# Side-chain changes in a minibinder for a Burkholderiales helix-turn-helix regulator

The surface this binder covers lies mostly near the N-terminus of its target, a helix-turn-helix transcriptional regulator from Burkholderiales. There a loop and the following helix present aromatic and aliphatic side chains among polar and charged ones. The binder has 86 residues and three helices. All structures and binding effects described here are computed, not measured.

Target sequence: MYDFPVRTAMQLPIFVRAFRKQAGYTQAQAAVRLGVTQQSYSALERNADKMSAERLLQVLSIFGADVILRDRTAYLKEQKLREQDEPALLW

Starting binder sequence: SLSFEEKEARALQDLIQELTEAFAGEFGDIKEILELYKKFQRIKDKLIKRAEKGGMSDEQVEHVMKPLDIAENIFESMLEAVEKKQ

Every change is made in the binder, and each design is compared with the working design, the best one so far.

## Design 1: p.Glu26Ala and p.Lys66Arg

With p.Glu26Ala and p.Lys66Arg, the complex is predicted to hold much as before. The binder's loop residue Glu26 only grazes target Met10, so alanine has little to lose. On helix 3, Arg66 lies against target Gln22 as lysine does, one long, positive side chain standing in for another. Neither change is kept.

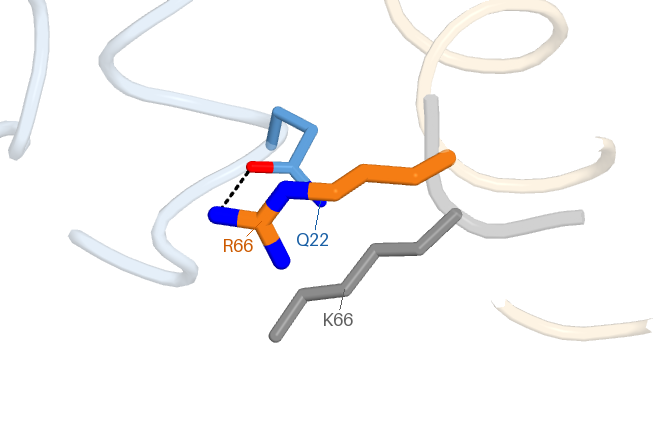
The p.Lys66Arg change, with the old side chain in gray, the new one in orange and target Gln22 in blue. In every panel, a dashed line is a polar contact in that particular model; the discussion ignores those that don't recur across predictions.

## Design 2: p.Ser1His

Applied to this binder, p.Ser1His is predicted to be neutral for binding. Neither serine nor histidine makes a lasting target contact from the tip of the chain, which probably explains the indifference. Ser1 stays.

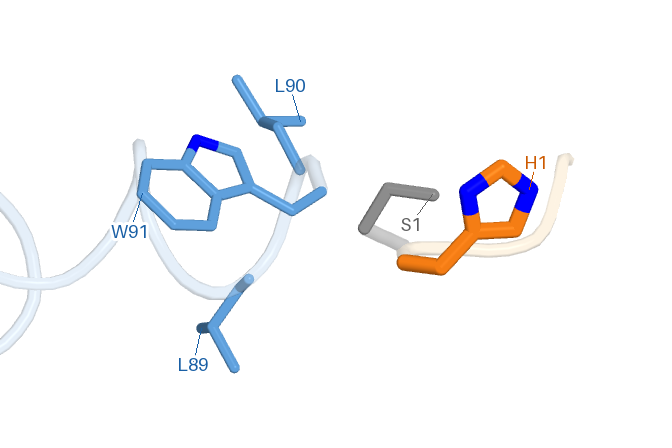
The p.Ser1His change near target Leu89, Leu90 and Trp91, with the old binder laid onto the new pose.

## Design 3: p.Gly25Ala and p.Glu26Gln

The p.Gly25Ala and p.Glu26Gln substitutions leave predicted affinity about the same. In the binder's loop, Gly25 merely brushes target Thr8, and Glu26 target Met10. The variant cannot be placed reliably on the target, so its contacts are unknown. The original loop remains.

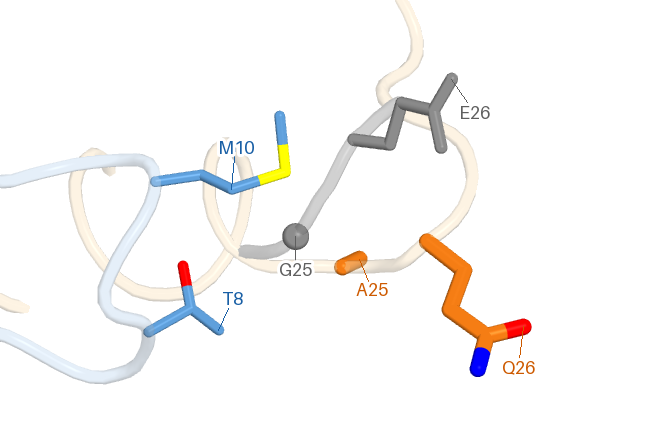
The p.Gly25Ala and p.Glu26Gln variant laid onto the earlier pose, beside target Thr8 and Met10.

## Design 4: p.Ala9Tyr and p.Ile70Trp

For p.Ala9Tyr with p.Ile70Trp, the computed binding outlook is likely neutral. Ala9 on binder helix 1 meets target Tyr2, while Ile70 on helix 3 sits against target Phe4, Phe19 and Gln22. Both replacements add large rings, but the new pose is uncertain, and contacts cannot explain why the result changes so little. Neither is adopted.

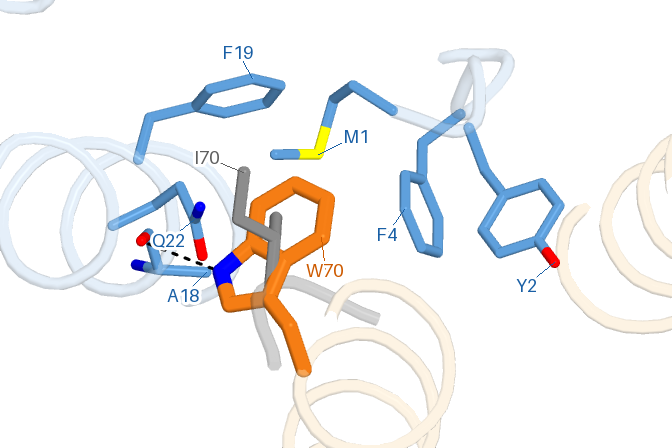
The p.Ile70Trp change among target residues including Phe4, Phe19 and Gln22.

## Design 5: p.Ile74Val

Carrying p.Ile74Val, the binder is expected to attach about as firmly. Its Ile74, on helix 3, touches target Phe4, Ile14, Phe15 and Ala18. Valine, one carbon smaller, retains only the phenylalanines, which suggests that the aromatic contacts may be enough here. The working design keeps isoleucine.

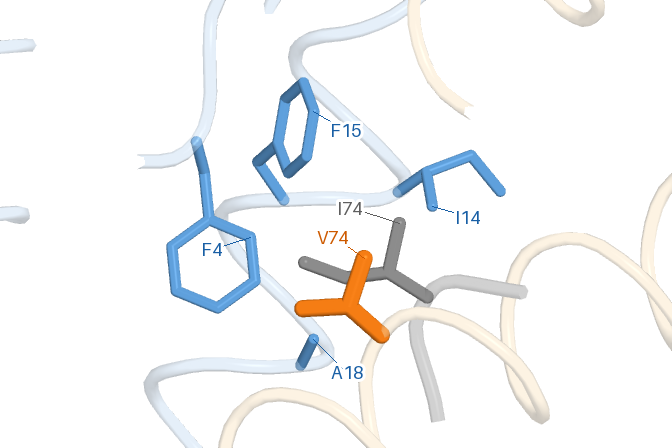
The p.Ile74Val change with target Phe4, Ile14, Phe15 and Ala18.

## Design 6: p.Ile70Asn

The p.Ile70Asn change is predicted to leave the binder less able to bind. Isoleucine offers a nonpolar surface to target Phe4, Phe19 and Gln22, whereas asparagine's amide needs hydrogen-bond partners that phenyl rings supply poorly. Lost hydrophobic packing is a plausible cause, although the variant has no dependable pose to confirm it. Ile70 stays.

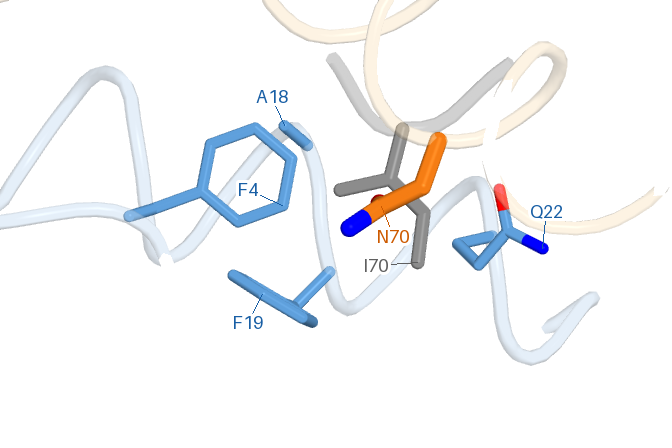
The p.Ile70Asn change with target Phe4, Ala18, Phe19 and Gln22.

## Design 7: p.Leu2Asn

With p.Leu2Asn, the modelled complex stays about as stable. Leu2, in the binder's opening loop, hardly reaches target Glu86, and asparagine finds no steady partner. Binder Ala71 also loses touch with target Phe4. A polar replacement seems harmless at this peripheral position, but it is not kept.

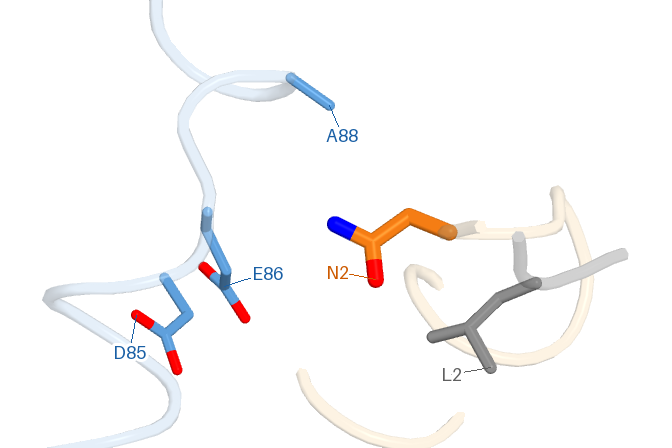
The p.Leu2Asn change near target Asp85, Glu86 and Ala88.

## Design 8: p.Arg10Lys and p.Arg42Lys

Together, p.Arg10Lys and p.Arg42Lys are predicted to be neutral for binding. Arg10 on binder helix 1 forms a salt bridge with target Glu86 but also lies against the like-charged target Arg82. Lysine gives up both, so the lost attraction and repulsion may cancel. Position 42, on helix 2, has no stable target contact with either side chain. Both arginines remain.

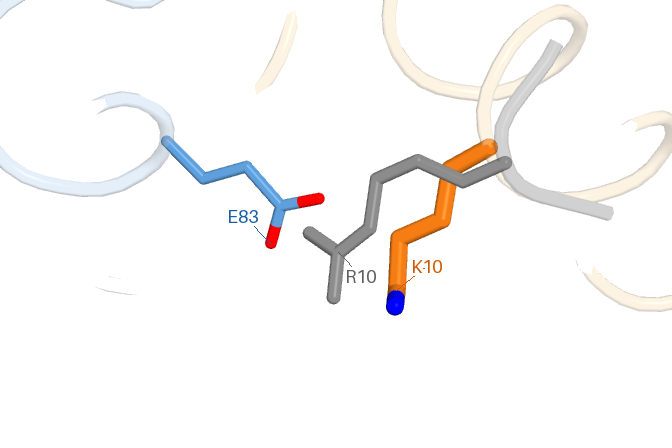
The p.Arg10Lys change near target Glu83, with the old binder laid onto the new pose.

## Design 9: p.Ala24Glu and p.Pro67Val

The p.Ala24Glu and p.Pro67Val substitutions enhance predicted affinity. On binder helix 1, Ala24 only skims target Arg7, Thr8 and Gln11. Glutamate rests against Arg7 and Thr8, with a salt bridge to the former and a backbone hydrogen bond to the latter.

On helix 3, Val67 preserves proline's contact with target Tyr2 and adds target Phe4. It also restores a backbone amide hydrogen, which may steady the helix. This comparison cannot divide the credit, and both changes enter the working design.

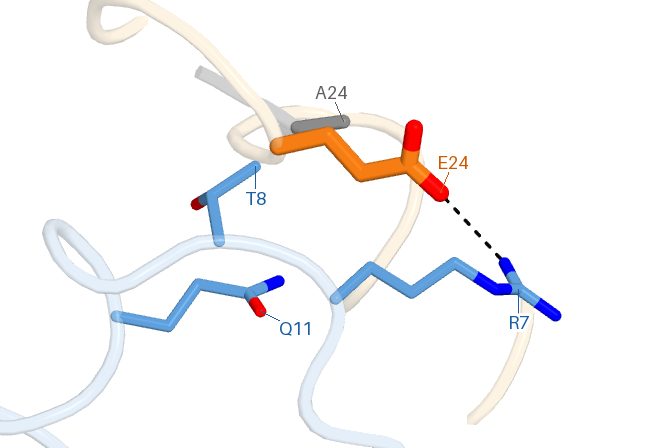
The p.Ala24Glu change with target Arg7, Thr8 and Gln11.

## Design 10: p.Ala9Leu and p.Arg10Asn

For p.Ala9Leu with p.Arg10Asn, the computed binding outlook is likely negative. Binder Leu9 touches target Tyr2 just as alanine does, gaining no partner for its bulk. Binder Asn10 still meets target Arg82 and removes the charge repulsion, but loses the hydrogen bond that Arg10 makes to that residue's backbone in the working design. Either change could be responsible, and both are dropped.

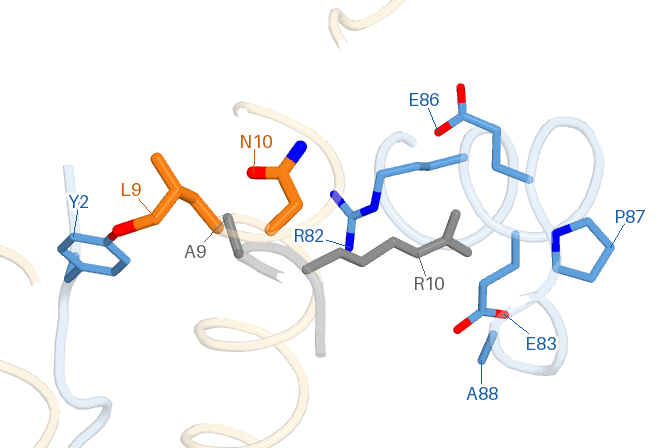
The p.Arg10Asn and p.Ala9Leu changes with target residues including Tyr2, Arg82 and Glu86.

## Design 11: p.Lys46Met and p.Ile70Phe

Owing to p.Lys46Met and p.Ile70Phe, the modelled complex weakens greatly. Before the changes, Lys46 on binder helix 2 leans on target Trp91, and Ile70 fits against target Phe4, Phe19 and Gln22. A rigid ring may fit there less well, but no trustworthy pose emerges and the methionine's effect cannot be separated. Neither is carried forward.

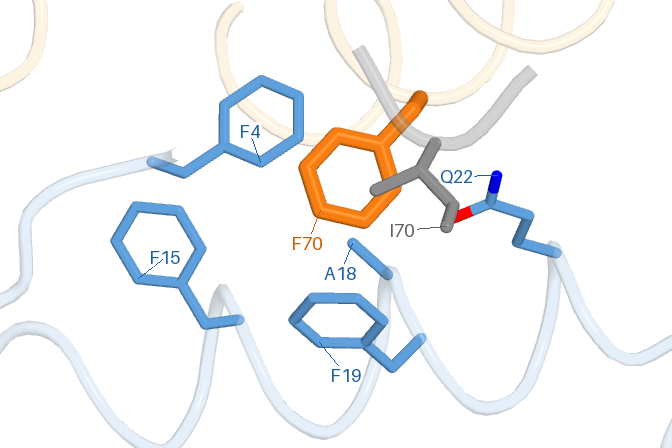
The p.Ile70Phe change among target residues including Phe4, Phe19 and Gln22.

## Design 12: p.Asp69Leu and p.Ile70Trp

Applied together, p.Asp69Leu and p.Ile70Trp are predicted to be strongly detrimental to binding. Binder Asp69 and Ile70 both contact target Gln22, and their replacements cannot be placed with confidence. Tryptophan was part of a neutral pair in design 4, so bulk alone is an incomplete explanation: the partner change or the newer background may matter. The working design stands.

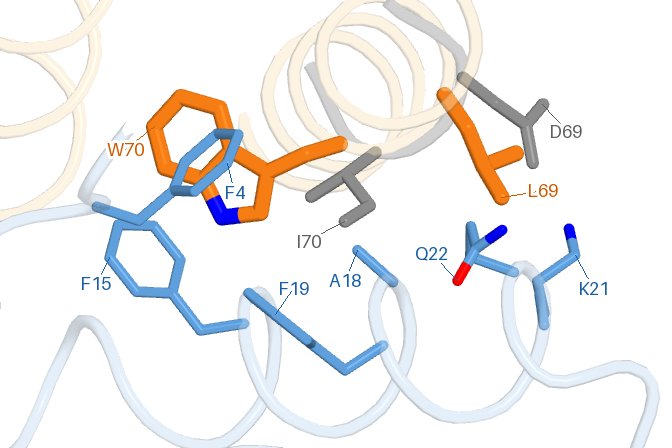
The p.Ile70Trp and p.Asp69Leu variant laid onto the earlier pose, near target Phe4, Phe19, Lys21 and Gln22.

## Design 13: p.Glu24Ala

The p.Glu24Ala substitution is neutral with respect to predicted affinity. Returning to alanine removes the salt bridge with target Arg7 and the hydrogen bond to target Thr8, leaving only glancing contact. Because binder Val67 is still present, this points to valine as the likelier source of the gain in design 9. The working design retains Glu24.

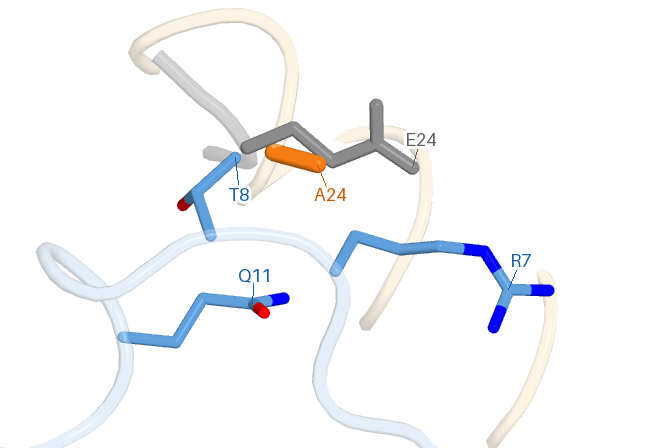
The p.Glu24Ala change with target Arg7, Thr8 and Gln11.

## Design 14: p.Phe23Leu

For p.Phe23Leu, the computed binding outlook is likely positive. Phe23 on binder helix 1 contacts target Gln11 and Ile14. Leucine keeps these and also reaches target Phe15, perhaps because a smaller, branched side chain settles more closely against the target helix.

Elsewhere, binder Thr20 gains target Phe4, and binder Asn73 meets target Lys21 and hydrogen-bonds to the backbone of target Ala18. Binder Gln13 loses its hydrogen bond to the backbone of target Asp3, and binder Lys46 leaves target Trp91. Leu23 joins the working design.

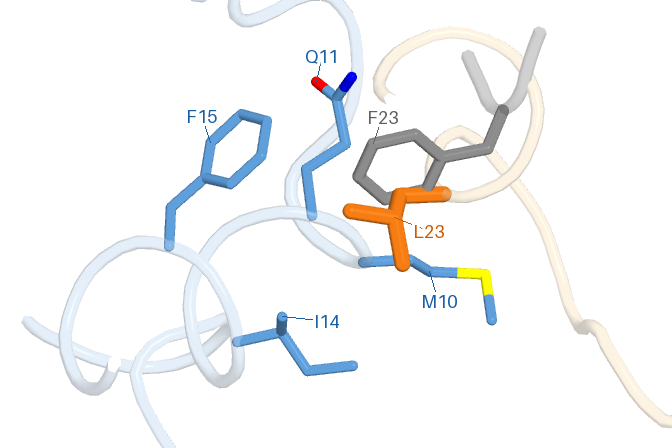
The p.Phe23Leu change with target Met10, Gln11, Ile14 and Phe15.

## Design 15: p.Ala9Ser and p.Thr20Ser

Carrying p.Ala9Ser and p.Thr20Ser, the binder is expected to attach more firmly. Its Ala9 by now scarcely touches target Tyr2, and serine supplies a hydrogen bond to that residue with little added volume. Further along helix 1, Ser20 retains threonine's contact with target Pro5 and its backbone hydrogen bond to target Gln11, but gives up target Phe4 and Phe15. The new hydrogen bond is an appealing explanation, yet neither change is tested alone. Both are carried forward.

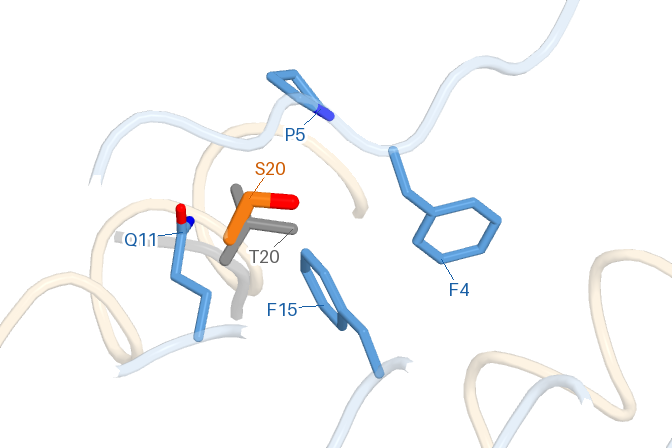
The p.Thr20Ser change with target Phe4, Pro5, Gln11 and Phe15.

## Design 16: p.Ser1His and p.Met78Ala

The p.Ser1His and p.Met78Ala pair is predicted to leave the binder far less able to bind. Binder position 1 still has no steady partner, and position 78 on helix 3 only grazes target Ile14 before and after, so direct contacts do not explain the drop.

Since p.Ser1His alone was neutral in an earlier background, suspicion falls on losing Met78, which may support the binder's own packing. Other contacts do shift: binder Leu23 and Glu24 lose target Gln11, and binder Glu76 loses its salt bridge with target Lys21, although binder Ser20 and Glu24 gain polar contacts. Neither change is kept.

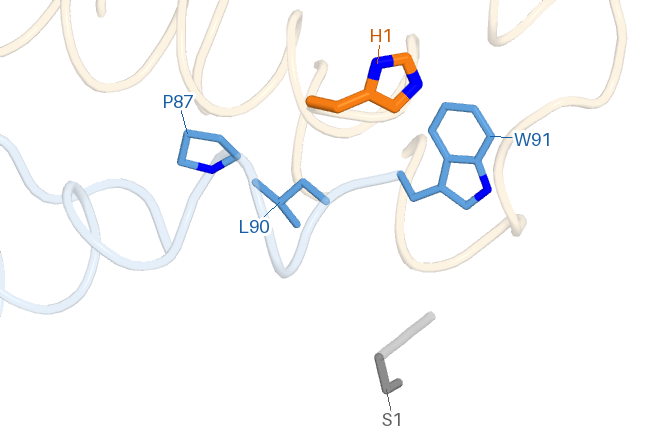
The p.Ser1His change near target Pro87, Leu90 and Trp91, with the old binder laid onto the new pose.

## The final design

The overall best is design 15, which carries p.Ala9Ser, p.Thr20Ser, p.Phe23Leu, p.Ala24Glu and p.Pro67Val. It is predicted to bind far better than the starting binder, and its interface is modelled with confidence.

Final binder sequence: SLSFEEKESRALQDLIQELSEALEGEFGDIKEILELYKKFQRIKDKLIKRAEKGGMSDEQVEHVMKVLDIAENIFESMLEAVEKKQ

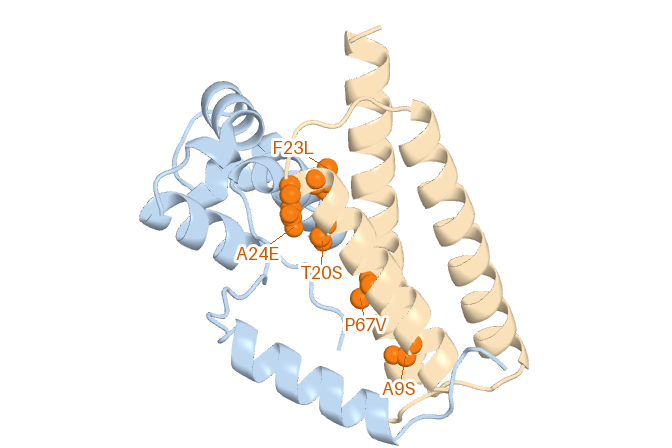
The whole final complex, with the target in pale blue, the binder in pale orange and side chains that differ from the start as orange spheres.

## What this target wants from a binder

The predictions favor medium-sized aliphatic side chains on binder helices 1 and 3. Binder Leu12, Ile16 and Val67 cover target Tyr2, the latter two also reaching Phe4. Binder Leu23 and Ile74 cover target Ile14 and Phe15, with valine tolerated at 74 in the starting background. Binder Ile70 spans target Phe4, Phe19 and Gln22, and no design that replaces it does better.

Around this core, the predictions favor small polar serines at binder positions 9 and 20, taken as a pair. Charge at position 24 appears dispensable, and the changes tried alone at positions 1 and 2, or in the loop at 25 and 26, make little difference. The predictions argue against asparagine at 70 and, less certainly because the changes come in pairs, against aromatic rings there, Leu9 combined with Asn10, and shortening Met78 to alanine.